The surface at issue is a mostly greasy patch on the protein-export chaperone SecB from Staphylococcaceae, where strand and helix residues sit side by side and a ridge of polar and charged groups runs along one edge. SecB keeps newly made proteins unfolded until they can be exported. The binder is a nanobody, which covers this patch with its three variable loops (CDR1, CDR2 and CDR3). Every structure described here is a computed model, and every effect on binding comes from a calculation on the interface, not from an experiment.

Target sequence (SecB, possibly one domain of it): MSGELKFLNYEIEELYYRNDVNQNLKNNKMTPSLECSILQNENDKLKFKIRLKIDLGDEEFKKYDFHAIACIIGDFEIREESEYNLIPNAIAMLFPYIRSLISDLTSKGNKKPIILPPININELLRNAEIDKTEN

Starting nanobody sequence: QVQLVESGGGLVRTGGSLRLSCAASGSSSSLYQFKWYRQAPGLQREWIATITNTGRINYASSVEGRFTGSRENEETVYLYLNNLEPEDTAVYYCEVLIIETLKTYWGQGTQVTVSS

Backbone model:
């Protein structure tokens, strides 16, 4: 019974797509920006949130002819305090949703969808930030 | 499971300096966020600094400019106490948070005494 992790829901904080219809740039060697934040609930130590943000393309359309952003927040809960390693598992549960959102978001018009590669969770966590939330 | 060892406290004159250290061990994780606190007799524990797993450091306004944190490696951080005043006399504590589990651990503290 210990270490039971529940994925409760996710919310979409941002979906953004702009395309420069006047350009036809070759979108070579795209490296998405992936960010992760861990939001601890100050009022309930058994709850936390994971915020994932993907940023693709070029805001000014210099190197790429599009710009896409997806940002989601997943809600998680455990049944009891434990030594269980929760955050890698939570990210693994949440990532398919943002992967799907990016694929859908980038498949508009005459462009092929961008499918995010598998992520390195340990790499993502090295740069993750821990914040507090009251909800 | 996680062991936290603070050191570097002692007796120093007003205007002096000390280096505190905090080392974490005993976990398979190396993704640690550290915080420094202090507690003077009869007062509540006061947050001093946060050193994130990425090495970013934030300070309380009461010590900014005089105290400097640094991260030696994944498991060890320092707090440099400069221009010490008698009001800085306290037990200084280190807290570590393990990112993968959100568990926190505290050290036993190290005494800093500033004489006039």
């Amino acid at each position: 019974m210990s270490g039971e992790l529940k994925f409760l829901n996710y919310e979409i904080e941002e979906l953004y797509y702009r395309n420069d219809v006047n350009q036809n740039l070759k979108n070579n060697k795209m490296t998405p920006s992936l960010e992760c934040s861990i939001l601890q609930n100050e009022n309930d130590k058994l709850k936390f949130k994971i915020r994932l943000k993907i940023d693709l393309g070029d805001e000014e359309f210099k190197k790429y002819d599009f710009h896409a952003i997806a940002c989601i927040i997943g809600d998680f809960e455990i049944r009891e305090e434990s030594e269980y390693n929760l955050i890698p598992n939570a990210i693994a549960m949440l990532f398919p949703y943002i992967r799907s959102l990016i694929s859908d978001l980038t498949s508009k018009g005459n462009k092929k969808p961008i499918i995010l590669p598998p992520i390195n969770i340990n790499e993502l966590l090295r740069n993750a930030e821990i914040d507090k939330t009251e909800n | 499971q996680v062991q936290l060892v603070e050191s570097g406290g002692g007796l120093v004159r007003t205007g002096g300096s000390l280096r505190l250290s905090c080392a974490a061990s005993g976990s398979s994780s190396s993704l640690y966020q550290f915080k420094w606190y202090r507690q003077a007799p009869g007062l509540q524990r006061e947050w001093i600094a946060t050193i994130t797993n990425t090495g970013r450091i934030n300070y309380a306004s009461s010590v900014e400019g005089r105290f400097t944190g640094s991260r030696e490696n994944e498991e060890t951080v320092y707090l440099y106490l400069n221009n010490l005043e008698p009001e800085d006399t306290a037990v200084y504590y280190c807290e570590v948070l393990i990112i993968e589990t959100l568990k926190t651990y505290w050290g036993q503290g190290t005494q800093v005494t500033v004489s006039s």

Residues are numbered sequentially along each chain, not by an antibody scheme. In the starting model, CDR3 supplied most of the greasy contact. The binder's Leu102 sat among the target's Ile38, Gln40, Phe48 and Ile87, while its Leu97 and Ile99 both lay against the target's Ile130. The binder's Glu100 paired backbone to backbone with the target's Leu86 and Ile87 and rested on Pro88. CDR1 and CDR2 covered the stretch from the target's Leu125 to Ala128. One visible blemish was the binder's Lys35, which lay close to the target's Lys132, a residue of the same charge.

## Trial 1: L31N/I99T/E100D

This trial changed one CDR1 residue and two neighbors in CDR3. Leu31 had rested on the target's Leu125 and Arg126, Ile99 on Ile130, and Glu100 had made the backbone pairing with Leu86 and Ile87 as well as touching Pro88. Together, the three substitutions were computed to be strongly unfavorable, so the working design stayed as it was. The model gave no trustworthy placement for the new side chains. Thr99 offers less greasy surface to Ile130 than isoleucine does, which may have contributed, but the trial cannot divide the blame among the three.

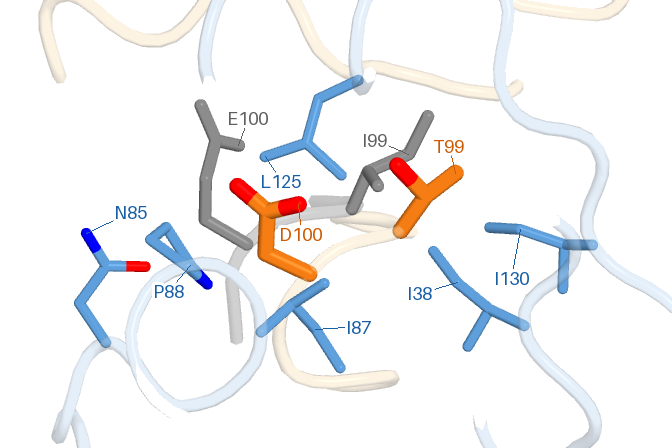
Close-up of E100D and I99T laid onto the earlier design's pose, with the old side chains gray, the new ones orange and the target's residues, including Ile87, Pro88, Leu125 and Ile130, blue. Dashes in these pictures mark polar contacts in a single prediction; only those that persist from model to model count as bonds in the text.

## Trial 2: N53R

Asn53, in CDR2, used its side chain to hydrogen-bond the target's backbone at Leu125, Arg126 and Ala128. The substitution put a long, positively charged arginine there. It was computed to be unfavorable and was not kept. Arg53 could not be placed with confidence, so its contacts are unknown. A likely reason is that a second positive charge was brought up to the target's Arg126, where a small neutral side chain had fitted.

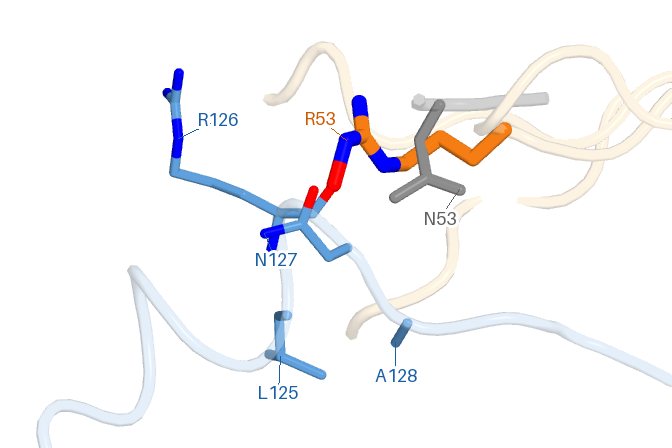
Close-up of N53R beside the target's Leu125, Arg126, Asn127 and Ala128.

## Trial 3: L97T

Leu97, in CDR3, touched the target's Ile130. Threonine is smaller and more polar. This substitution was computed to be favorable, and Thr97 entered the working design. It still touched Ile130, so the clearer changes lay elsewhere: the binder's Thr52 and Thr54 each gained a hydrogen bond to the target's Glu129, Thr52 also packed against that residue, and Lys35 no longer sat close to Lys132. The added polar contacts and the eased charge repulsion probably account for the gain, although how a change at 97 brought them about is not evident.

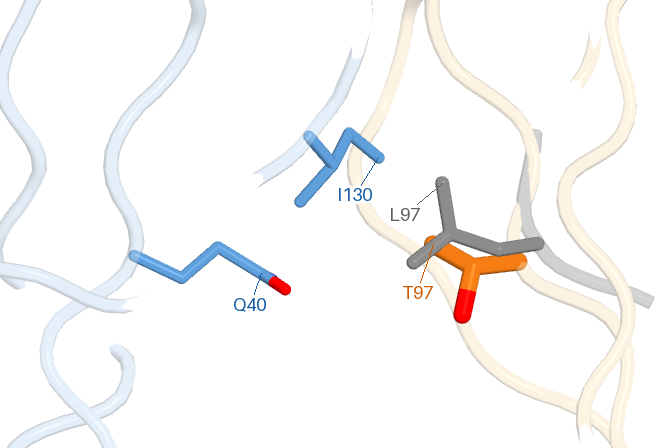
Close-up of L97T beside the target's Gln40 and Ile130.

## Trial 4: L102Y

By this point Leu102, in CDR3, touched the target's Ile38, Gln40, Phe48, Ile87 and Ile130. The substitution exchanged it for tyrosine, which is aromatic, larger and carries a hydroxyl group. It was computed to be strongly unfavorable, and Leu102 stayed. No reliable position emerged for Tyr102. The greasy pocket around leucine probably had little room for the extra bulk, or little use for the hydroxyl.

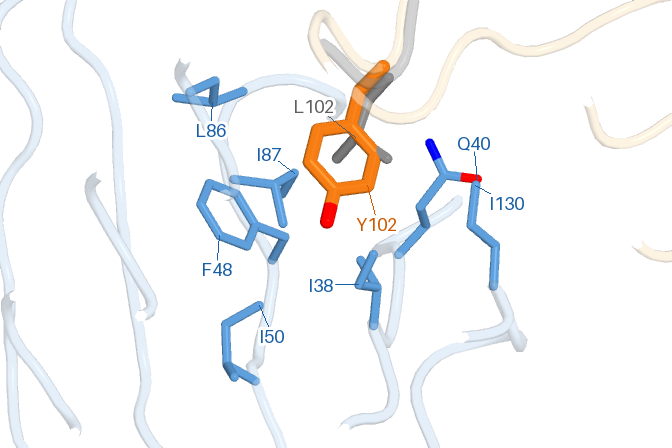
Close-up of L102Y laid onto the earlier design's pose, among the target's Ile38, Gln40, Phe48, Ile87 and Ile130.

## Trial 5: T97Y/I99F/T101R

Three CDR3 positions changed at once. Thr97 and Ile99 both touched the target's Ile130, while Thr101 only grazed the loop from Ser82 to Leu86. The substitutions brought in two large aromatic side chains and one long, charged one. As a set they were computed to be strongly unfavorable, and none was carried forward. The model could not settle any of the three new side chains. Crowding is a reasonable suspicion, since all three are bulkier than what they replaced, but no single one can be held responsible.

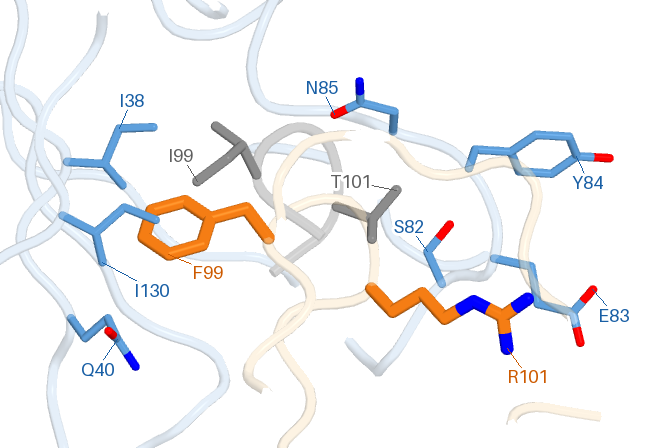
Close-up of I99F and T101R near the target's Ile38, Gln40, Ser82, Tyr84 and Ile130.

## Trial 6: L31Q/T52F/T101M

This trial touched all three loops. Leu31 packed against the target's Leu125 and Arg126, Thr52 hydrogen-bonded and packed against Glu129, and Thr101 made only light contact with residues 82 to 86. The combination was computed to be favorable, and all three substitutions joined the working design. The side chain of Gln31 now hydrogen-bonded the target's backbone at Asn122 and Arg126, Phe52 packed on Asn127 and Glu129, and Met101 settled on Ser82 and Tyr84. Nearby, the side chains of Gln33 and Lys35 gained hydrogen bonds to the backbone of Ala128 and Ile130. Asn53 exchanged its side-chain bonds for a backbone pairing with Arg126, and Thr54 lost its bond to Glu129. Broader contact across the three loops is the likely reason, but the shares of the three substitutions remain unknown.

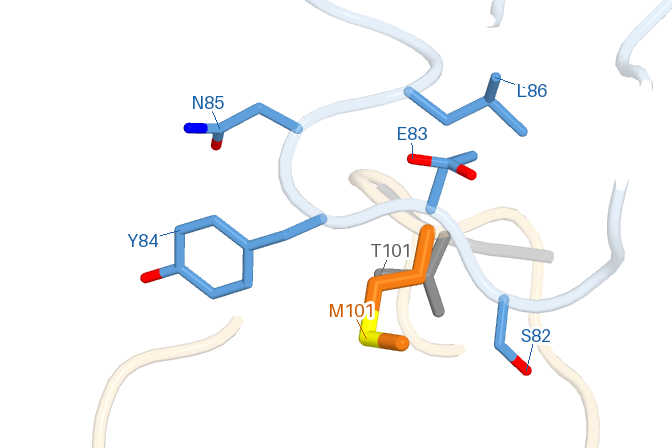
Close-up of T101M beside the target's Ser82, Glu83, Tyr84, Asn85 and Leu86.

## Trial 7: I57V

Ile57, at the far end of CDR2, had no steady contact with the target. Valine is the same kind of side chain, one carbon shorter. Even so, the substitution was computed to be unfavorable, and Ile57 was retained. Val57 made no steady contact either. The differences appeared in other residues: Gln33 lost its bond to Ala128, Phe52 its packing on Asn127, and Asn53 its backbone pairing with Arg126, while Leu102 gained contact with Ile130. Ile57 may help support the CDR2 loop from behind, though the contacts do not prove it.

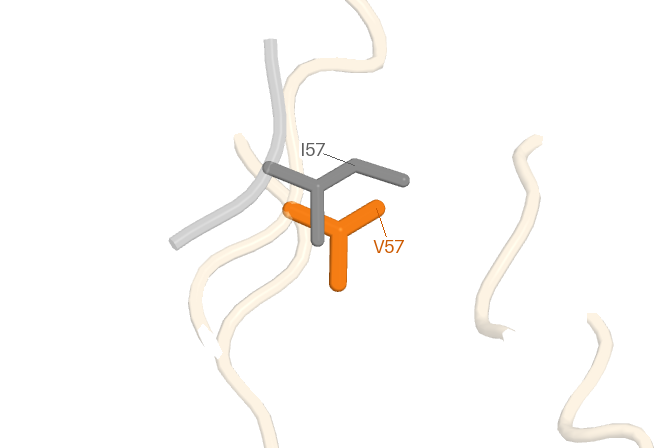
Close-up of I57V, with no target residue close enough to be drawn.

## Trial 8: R56H

Arg56, in CDR2, hydrogen-bonded and packed against the target's Asn127 and formed a salt bridge with Glu129. Histidine is shorter and usually mostly uncharged. The substitution was computed to be unfavorable and was set aside. His56 made only slight contact with Asn127, and the salt bridge was gone. Loss of the positive charge opposite Glu129 is the probable cause.

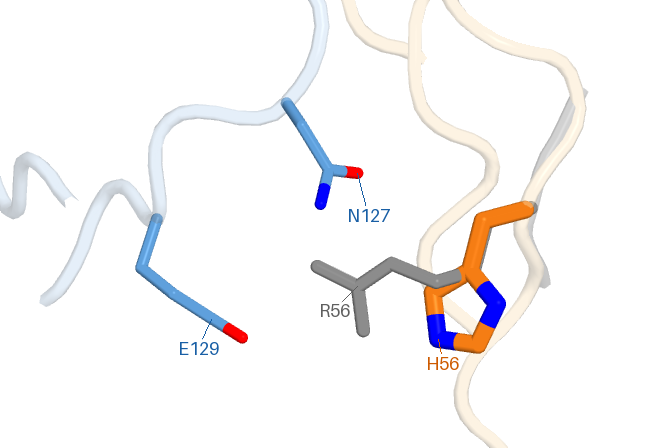
Close-up of R56H beside the target's Asn127 and Glu129.

## Trial 9: T54H/R56Y/L102F

Thr54 paired backbone to backbone with the target's Arg126, packed on Arg126 and Asn127, and hydrogen-bonded Asn127. Arg56 held Asn127 and Glu129, and Leu102 filled the pocket of Ile38, Gln40, Phe48 and Ile87. Replacing all three was computed to be strongly unfavorable, so the working design did not change. None of the new side chains had a dependable placement. R56Y removed the charge that faced Glu129, which probably hurt, but the trial does not isolate it from the other two.

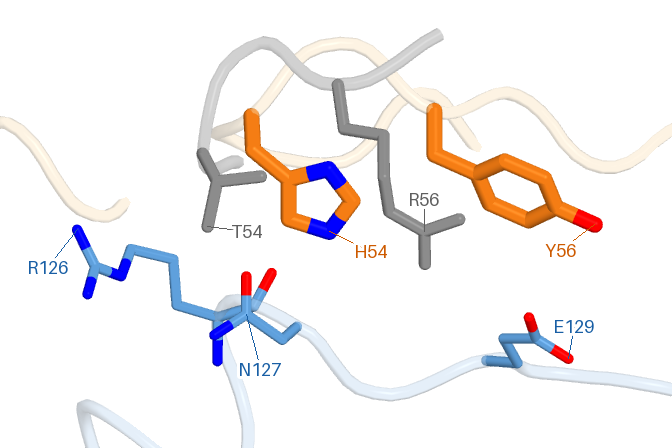
Close-up of T54H and R56Y beside the target's Arg126, Asn127 and Glu129.

## Trial 10: N58F/I99L/L102T

Asn58, in CDR2, made only fleeting contact with the target's Glu129. Ile99 now packed on Leu125, and Leu102 still occupied its greasy pocket. The three substitutions together were computed to be strongly unfavorable, and all were dropped. Their positions in the model were too uncertain to read contacts from. Thr102 would fill the pocket less fully and less greasily than leucine, a plausible part of the loss, but the effects of N58F and I99L cannot be separated from it.

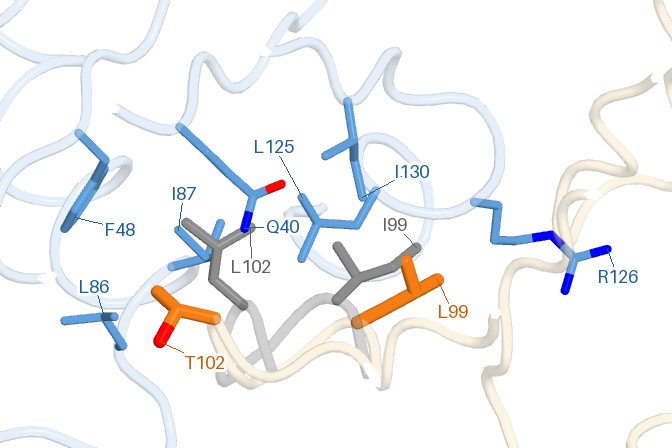
Close-up of L102T and I99L laid onto the earlier design's pose, near the target's Phe48, Ile87, Leu125, Arg126 and Ile130.

## Trial 11: L102N

Here Leu102 was changed alone, from its place against the target's Ile38, Gln40, Phe48 and Ile87 to asparagine, which is similar in size but polar. The substitution was computed to be strongly unfavorable, and leucine remained. Asn102 had no settled position in the model. With size nearly matched, the likely reason is polarity: an amide gains little among mostly greasy neighbors.

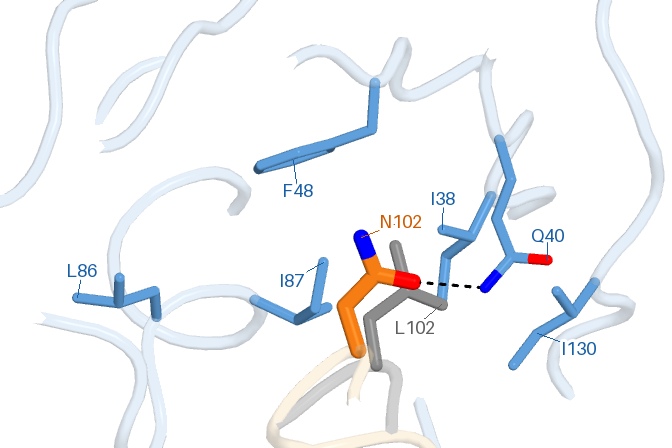
Close-up of L102N among the target's Ile38, Gln40, Phe48, Ile87 and Ile130.

## Trial 12: R56K

This substitution kept the positive charge of Arg56 but replaced its broad, flat end group with lysine's single amine. Arginine had contacted both Asn127 and Glu129. Lysine was computed to be unfavorable, and Arg56 stayed. Lys56 kept the salt bridge with Glu129 but lost its hold on Asn127. Elsewhere, the Gln33, Phe52 and Asn53 contacts with Ala128, Asn127 and Arg126 disappeared, while the backbone of Met101 gained a bond to Ser82 and Leu102 touched Ile130. Charge alone was apparently not enough at this position.

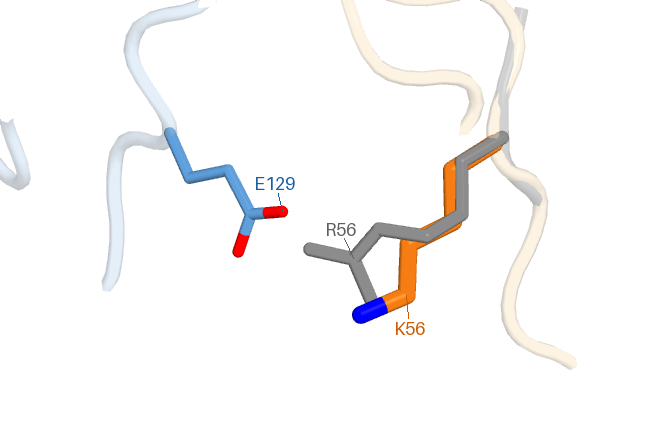
Close-up of R56K beside the target's Glu129, with the old binder laid onto the new pose.

## Trial 13: T54S

Thr54 made its backbone pairing with the target's Arg126, packed on Arg126 and Asn127, and hydrogen-bonded Asn127. Serine keeps the hydroxyl and drops a methyl group. The substitution was computed to be favorable, and Ser54 became part of the working design. It kept the pairing, the packing on Arg126 and the bond to Asn127, losing only the packing on Asn127. The listed contacts therefore do not explain the improvement; a slightly easier fit for the smaller side chain is one possibility.

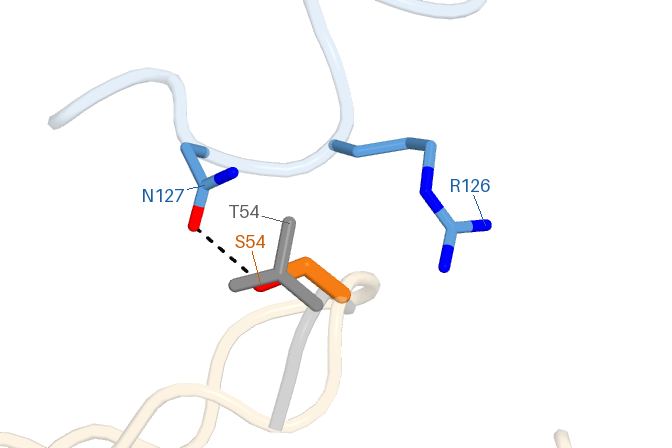
Close-up of T54S beside the target's Arg126 and Asn127.

## Trial 14: S30D

Ser30, in CDR1, had no steady contact with the target, and the substitution gave it a negative charge. It was computed to be neutral, so Ser30 was kept. Asp30 made no steady contact either. Ile99 gained contact with Ile130, while Gln31 lost its bond to the backbone of Asn122. A residue this far from the target probably has little direct say in binding.

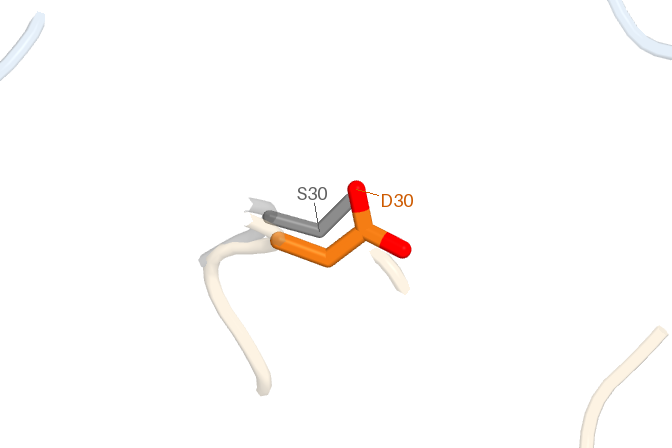
Close-up of S30D, with no target residue close enough to be drawn.

## Trial 15: F52Y/S54R/M101F

Phe52 packed on the target's Asn127, Ala128 and Glu129. Ser54 paired with Arg126 and bonded Asn127, and Met101 lay on Ser82 and Tyr84. Changing all three was computed to be unfavorable, and none was adopted. Tyr52 kept only Glu129. Arg54 packed on Arg126 and Asn127 but lost both the backbone pairing and the hydrogen bond. Phe101 shifted to Tyr84 and Asn85. Lys35 also lost its bond to Ile130. Setting Arg54 against the target's Arg126 probably added repulsion, though the other two changes may have mattered as much.

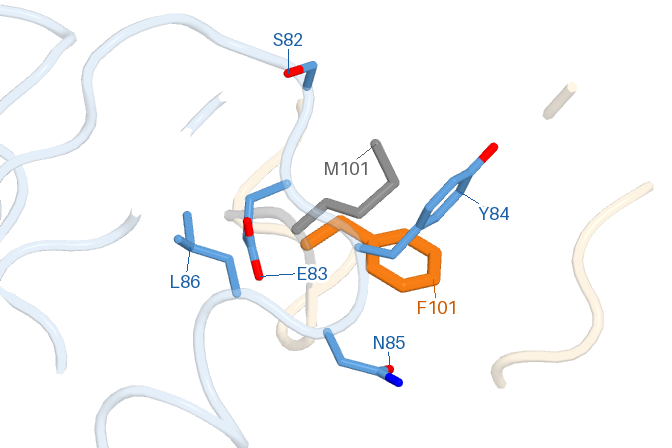
Close-up of M101F beside the target's Ser82, Glu83, Tyr84, Asn85 and Leu86.

## The final design

The best design overall was the one reached with T54S. It carries L31Q, T52F, T54S, L97T and T101M, and its predicted binding is far better than that of the starting nanobody.

Final nanobody sequence: QVQLVESGGGLVRTGGSLRLSCAASGSSSSQYQFKWYRQAPGLQREWIATIFNSGRINYASSVEGRFTGSRENEETVYLYLNNLEPEDTAVYYCEVTIIEMLKTYWGQGTQVTVSS

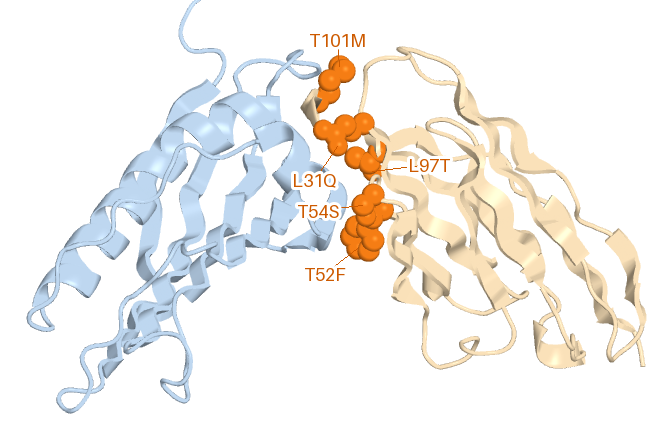
The whole final complex, with the target pale blue, the binder pale orange and the side chains that differ from the start shown as orange spheres.

## What this target wants from a binder

The clearest preference is at position 102, which faces the target's Ile38, Gln40, Phe48 and Ile87. The predictions favor leucine there: tyrosine and asparagine each failed badly alone, and phenylalanine and threonine appeared only in losing combinations. Position 56 calls for arginine, which reaches both Asn127 and Glu129. Histidine and lysine were each predicted to be worse, so a positive charge by itself does not suffice.

Along the target's Arg126 to Ala128, the predictions favor small polar residues: asparagine at 53 and serine at 54. Arginine at 53 was unfavorable alone, and arginine at 54 was unfavorable in company, so adding positive charge beside Arg126 looks unwise. At 97, threonine was preferred to leucine, while tyrosine was tried only within a losing set.

Other lessons are softer. Glutamine at 31, phenylalanine at 52 and methionine at 101 were favorable together, but were never tested singly. Ile99 and Glu100 were changed only in losing groups, so keeping them is the cautious choice. Ile57 deserves to stay despite touching nothing on the target, and position 30 appears free to vary, at least to aspartate.